Designing a nanobody against a fungal L-dopachrome isomerase

The target is L-dopachrome isomerase from the fungal family Physalacriaceae, or possibly one domain of it. Its binding site spans loops and helices and mixes charged side chains with nonpolar patches.

Target sequence: MPTLEIKTNAPIADVNAFASQFSQEAARILEKPEAVFSILVTPVPTMLFAGTPDPTFSMSVTCLDTLSPEKNIVYSKELFAFVEKSLGIMNNRGYITFLDPGRPNLGLHSTTFASMFGDS

Starting nanobody: QWQLVESGGGLVQAGGSLRLSCTASGFTGKIEAMGWYRQTAGNEREWVALIFDRGPPLYADSVKGRFTISRDNAKNTVYLQMNSLKPEDTAVYYCTALAKDSDGLDKLYWGQGTPVTVSS

Residues are numbered sequentially along each chain, without an antibody scheme. All structures and binding outcomes here are computed, not measured.

In the starting model, the nanobody's CDR3 loop lies against target Glu31 to Pro33, Asp65, Thr66 and Lys71. CDR2 and the framework cover target Met1 and Pro33 to Val36, while CDR1 reaches target Arg103.

What does L105F do in CDR3, where the leucine rests against target Asp65, Thr66 and Lys71?

Prediction: The mutant ranks worse than the start. Phenylalanine keeps those contacts and adds target Ser68, but binder Asp101 loses its salt bridge to target Lys71. The larger ring may disturb that pairing.

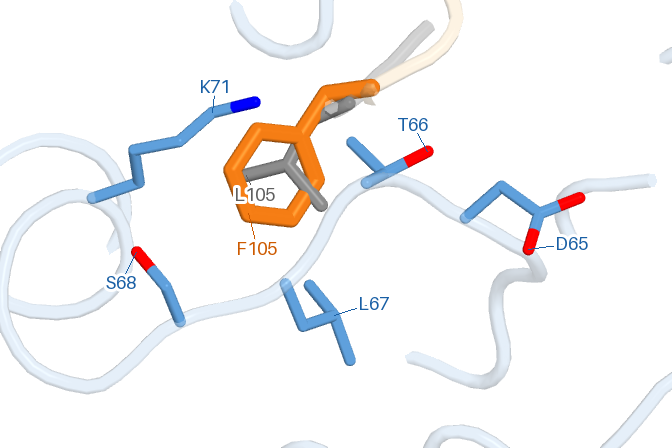
L105F beside target Asp65, Thr66, Ser68 and Lys71, with the old side chain gray, the new one orange and target residues blue. Throughout, dashed lines are the polar contacts of just the one model drawn; the text follows the consensus of the predictions, so the two can differ.

What about L105I, which offers the same target residues an isomer of leucine?

Prediction: Predicted affinity is far lower, and no reliable binding arrangement emerges. Isoleucine branches closer to the backbone, so shape probably matters here as well as size.

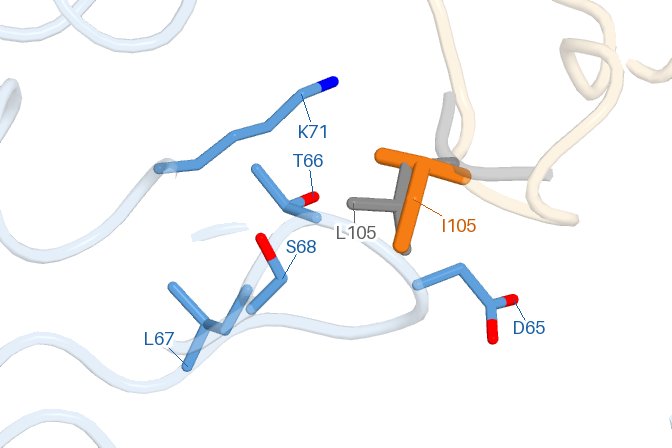
L105I with target Asp65 to Ser68 and Lys71.

Binder Leu108 in CDR3 touches target Lys32 and Pro33 and shares a backbone hydrogen bond with target Glu31. How does L108Q fare?

Prediction: It greatly underperforms in silico, leaving the nanobody's placement uncertain. A polar amide may be a poor partner for the proline ring and lysine's hydrocarbon stem.

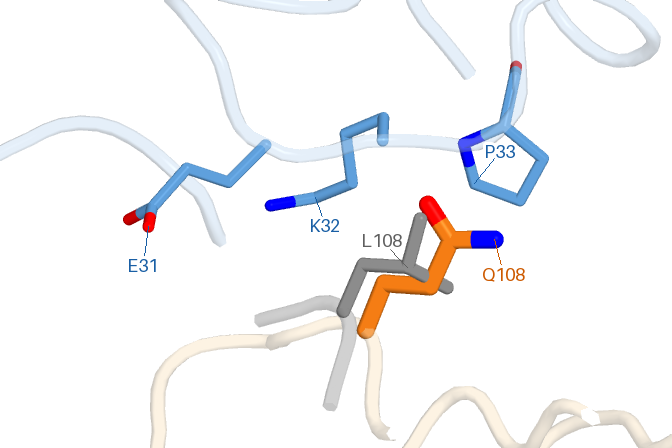
L108Q with target Glu31, Lys32 and Pro33.

What happens when L105G removes the side chain facing target Asp65, Thr66 and Lys71?

Prediction: Predicted affinity decreases sharply, with no dependable complex. Glycine offers little to pack and can loosen a loop. Together, the three substitutions suggest a spot fitted to leucine's size and shape.

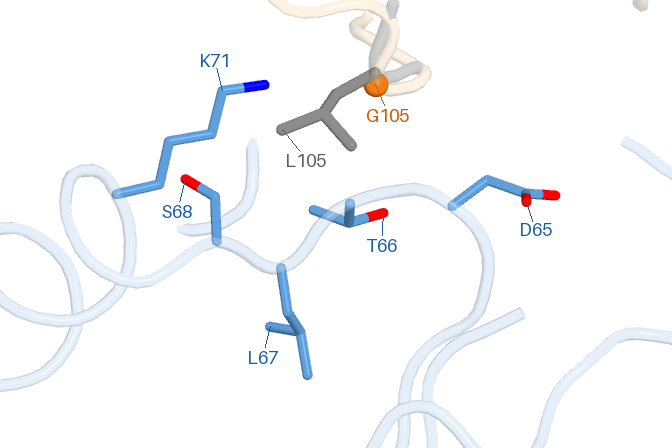
L105G with target Asp65 to Ser68 and Lys71.

Binder Asp106 in CDR3 hydrogen-bonds through its backbone to target Lys32 and Asp65, lying against the latter despite their shared negative charge. What does D106E change?

Prediction: Predicted affinity increases, making this the best design so far. Glu106 keeps those contacts and adds salt bridges to target Lys32 and Arg103, probably thanks to its longer reach. That seems to outweigh two losses: binder Lys100's salt bridge to target Asp65 and binder Leu98's packing against target Lys32.

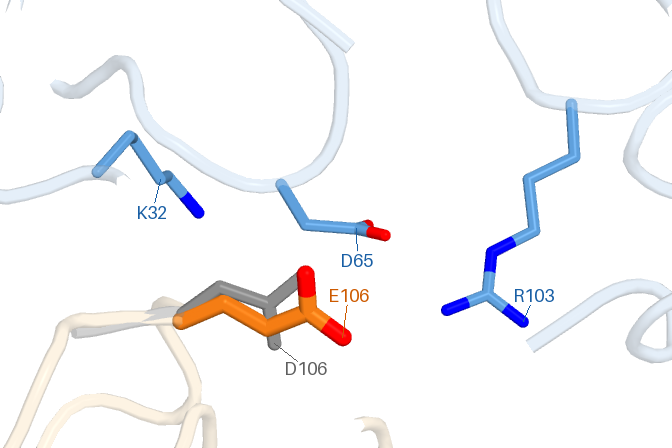
D106E with target Lys32, Asp65 and Arg103.

With D106E carried forward, binder Phe52 in CDR2 contacts target Met1, Val36 and Phe117. What is the effect of adding a hydroxyl through F52Y?

Prediction: It is predicted to be very harmful. The ring keeps the same neighbours, but binder Lys107 loses a salt bridge to target Glu31. Burying a hydroxyl in this nonpolar patch may be costly.

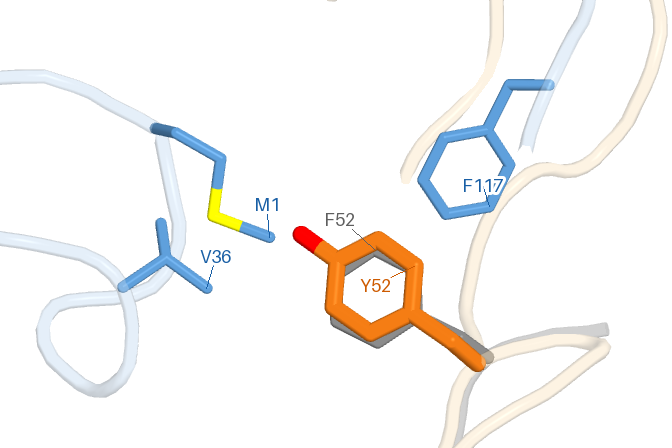
F52Y with target Met1, Val36 and Phe117.

Binder Arg54 in CDR2 leans on target Met116 and hydrogen-bonds to its backbone. How does R54W compare?

Prediction: It ranks far worse. Tryptophan instead meets the target's Leu108, His109 and Phe117, and binder Glu106 loses its bridge to target Arg103. The new packing apparently cannot replace the lost interactions.

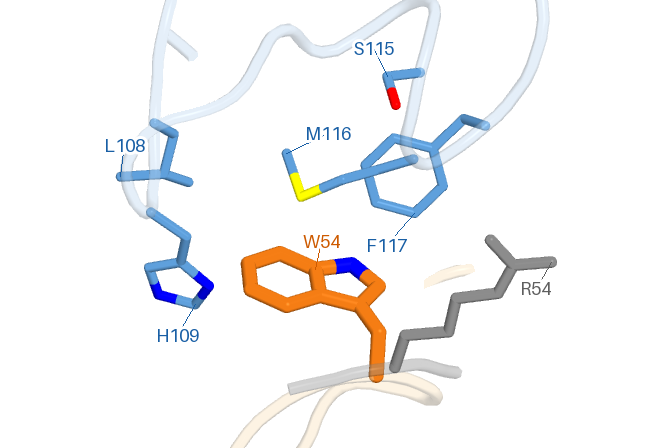
R54W with target Leu108, His109, Met116 and Phe117.

What follows from E106P, at the residue making backbone hydrogen bonds with target Lys32 and Asp65 and salt bridges with target Lys32 and Arg103?

Prediction: Predicted affinity is much lower, and the nanobody cannot be placed with confidence. Proline lacks both a negative charge and a backbone amide hydrogen, so it probably cannot sustain this network.

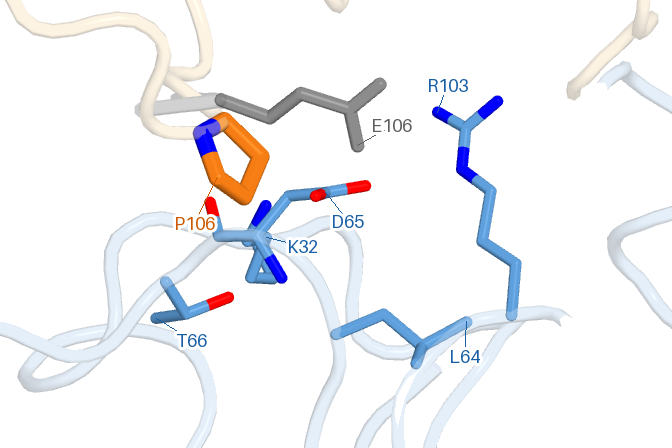
E106P laid onto the earlier design's pose, with target Lys32, Asp65 and Arg103.

Binder Leu98 in CDR3 sits against target Pro33. What does L98Y do?

Prediction: The mutant underperforms badly in silico and yields no trustworthy arrangement. Tyrosine may not fit the space that leucine occupies.

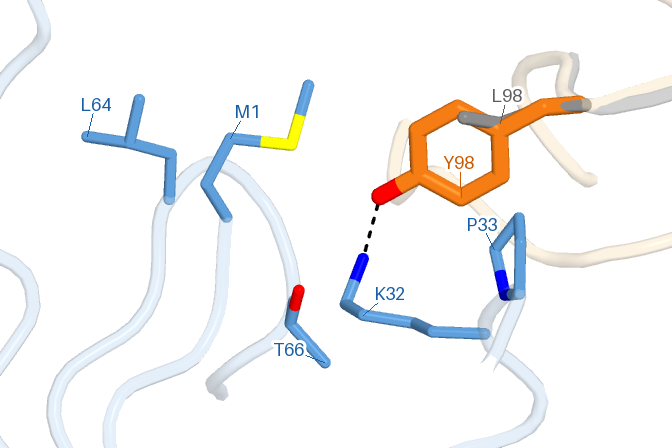
L98Y with target Met1, Lys32, Pro33, Leu64 and Thr66.

Binder Glu32 in CDR1 forms a salt bridge with target Arg103. What if E32R reverses its charge?

Prediction: The substitution is predicted to be harmless, ranking about the same, and is not kept. The new arginine only grazes target Met1 and Phe117, and binder Glu106 also loses its bridge to target Arg103. Pairing with that residue therefore seems dispensable.

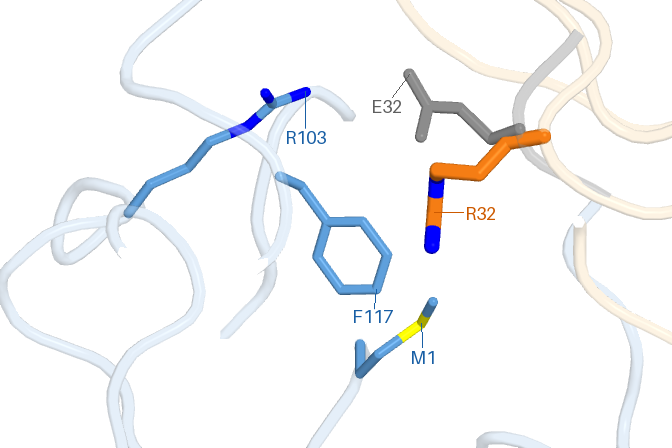
E32R with target Met1, Arg103 and Phe117.

Binder Asp53 in CDR2 makes no consistent contact with the target. How does D53S rank?

Prediction: It ranks better and becomes the best design so far. Ser53 just brushes target Phe117, while binder Arg54 loses its hydrogen bond to target Met116. These contacts do not explain the gain.

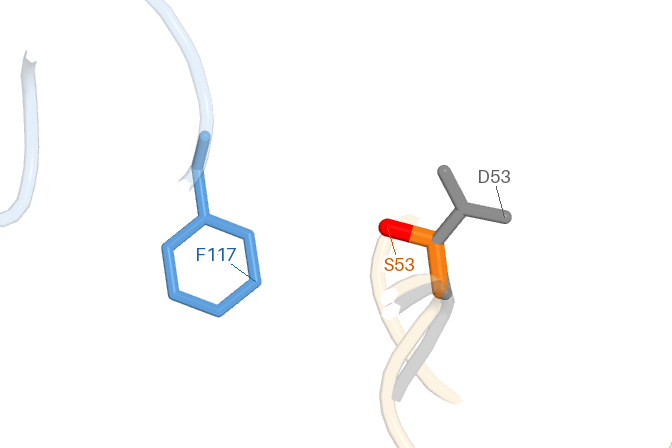
D53S with target Phe117.

In the design carrying D106E and D53S, binder Pro56 in CDR2 lightly touches target His109. What comes of P56L?

Prediction: Predicted affinity decreases steeply. Yet leucine packs against target His109, binder Tyr37 gains contact with target Pro33, and binder Arg54 regains its hydrogen bond. The cost may lie in losing proline's restraint on the backbone.

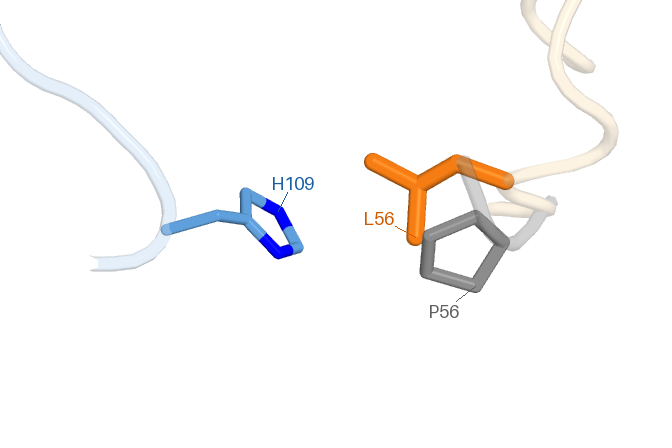
P56L with target His109.

And P56Q, which puts a polar side chain where proline skims target His109?

Prediction: This too ranks far worse. Glutamine finds no lasting partner, although binder Tyr37 and Leu108 gain packing against target Pro33 and Lys32, respectively. Similar outcomes from such different side chains suggest that proline shapes the loop.

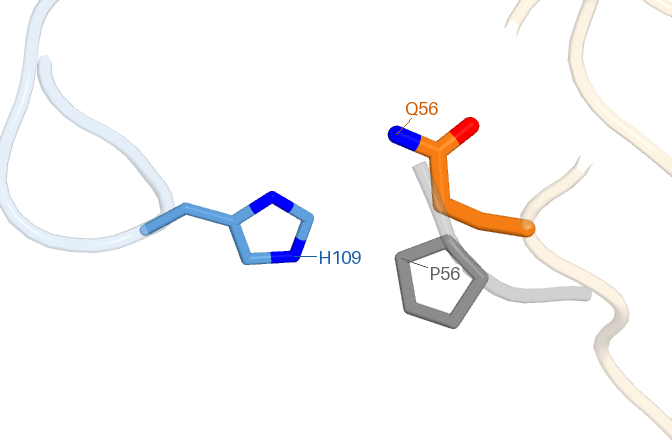
P56Q with target His109.

Binder Leu98 now makes only glancing contact with target Lys32 and Pro33. How does L98I fare?

Prediction: It is predicted to be strongly harmful. Isoleucine settles against target Pro33, binder Glu32 bridges to target Arg103, and binder Arg54 hydrogen-bonds to the target backbone at Ser115 and Met116. However, binder Tyr37 and Trp47 lose their contacts with target Glu34, and binder Asp101 loses its bridge to target Lys71. The altered branching may shift how the nanobody sits.

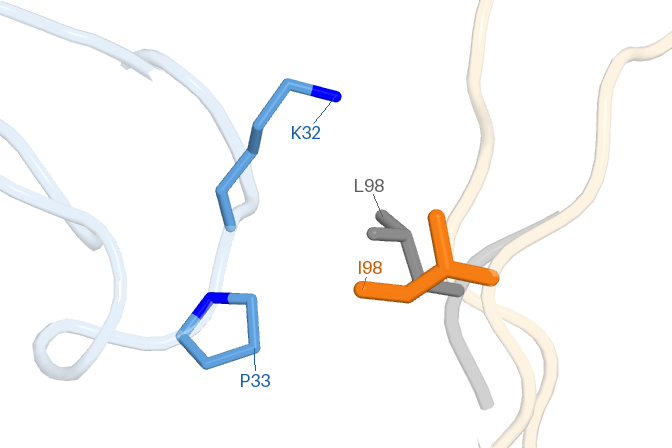
L98I with target Lys32 and Pro33.

What about L98K, which places a charge at that same spot beside target Lys32 and Pro33?

Prediction: Predicted affinity is far lower, with no convincing complex. Repulsion from target Lys32 could contribute, but the tyrosine and isoleucine results suggest a broader need for leucine's nonpolar shape.

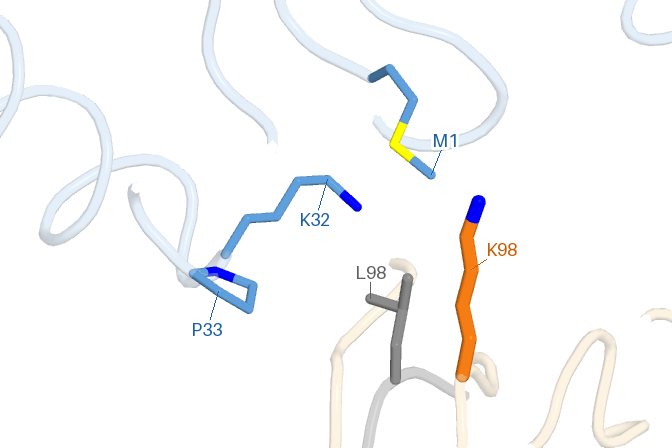
L98K with target Met1, Lys32 and Pro33.

Binder Leu50 in CDR2 lies against target Pro33 and Ala35. What does L50Y do?

Prediction: It outperforms the best design so far in silico and is kept. Tyr50 contacts only target Pro33. Binder Arg54 gains packing against target Phe117 as binder Phe52 loses it, and binder Leu108 gains packing against target Glu31 and Lys32. Aromatic rings often stack well on proline, which may help seat the interface.

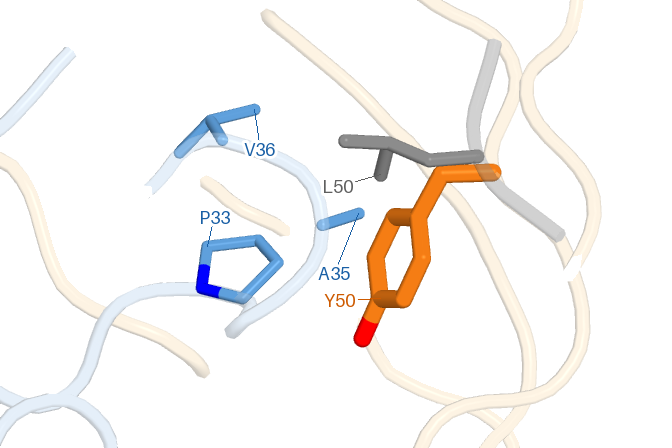
L50Y with target Pro33, Ala35 and Val36.

The best design overall combines L50Y, D53S and D106E. It ranks far better than the start, and its interface is predicted with confidence.

Final sequence: QWQLVESGGGLVQAGGSLRLSCTASGFTGKIEAMGWYRQTAGNEREWVAYIFSRGPPLYADSVKGRFTISRDNAKNTVYLQMNSLKPEDTAVYYCTALAKDSDGLEKLYWGQGTPVTVSS

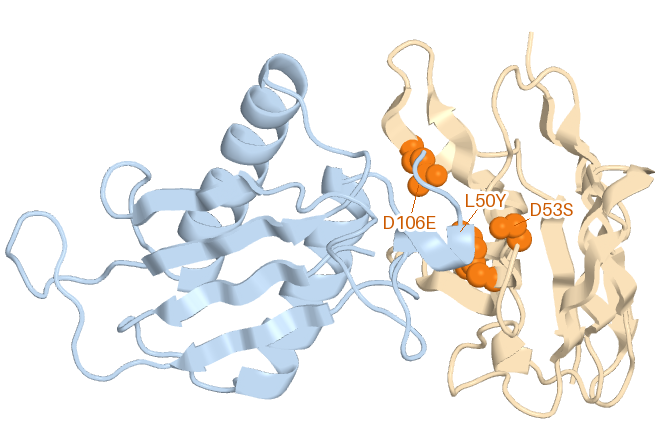
The final complex, with the target pale blue, the binder pale orange and side chains that differ from the start as orange spheres.

Against this target, the predictions favor a CDR3 anchored by backbone hydrogen bonds from binder positions 106 and 108 to target Glu31, Lys32 and Asp65. They prefer glutamate at 106, within reach of target Lys32 and Arg103, and leucine at 98, 105 and 108. Binder Asp101 and Lys107 add salt bridges to target Lys71 and Glu31, while framework Tyr37 and Trp47 hold target Glu34, though none of these four is varied here.

In CDR2, the predictions favor Tyr50 against target Pro33, Phe52 against target Val36, and Arg54 along target Met116 and Phe117, supported by Ser53 and Pro56. They argue against reshaping the CDR3 leucines or making them polar, against replacing Pro56, and against tyrosine at binder position 52, tryptophan at 54 or proline at 106.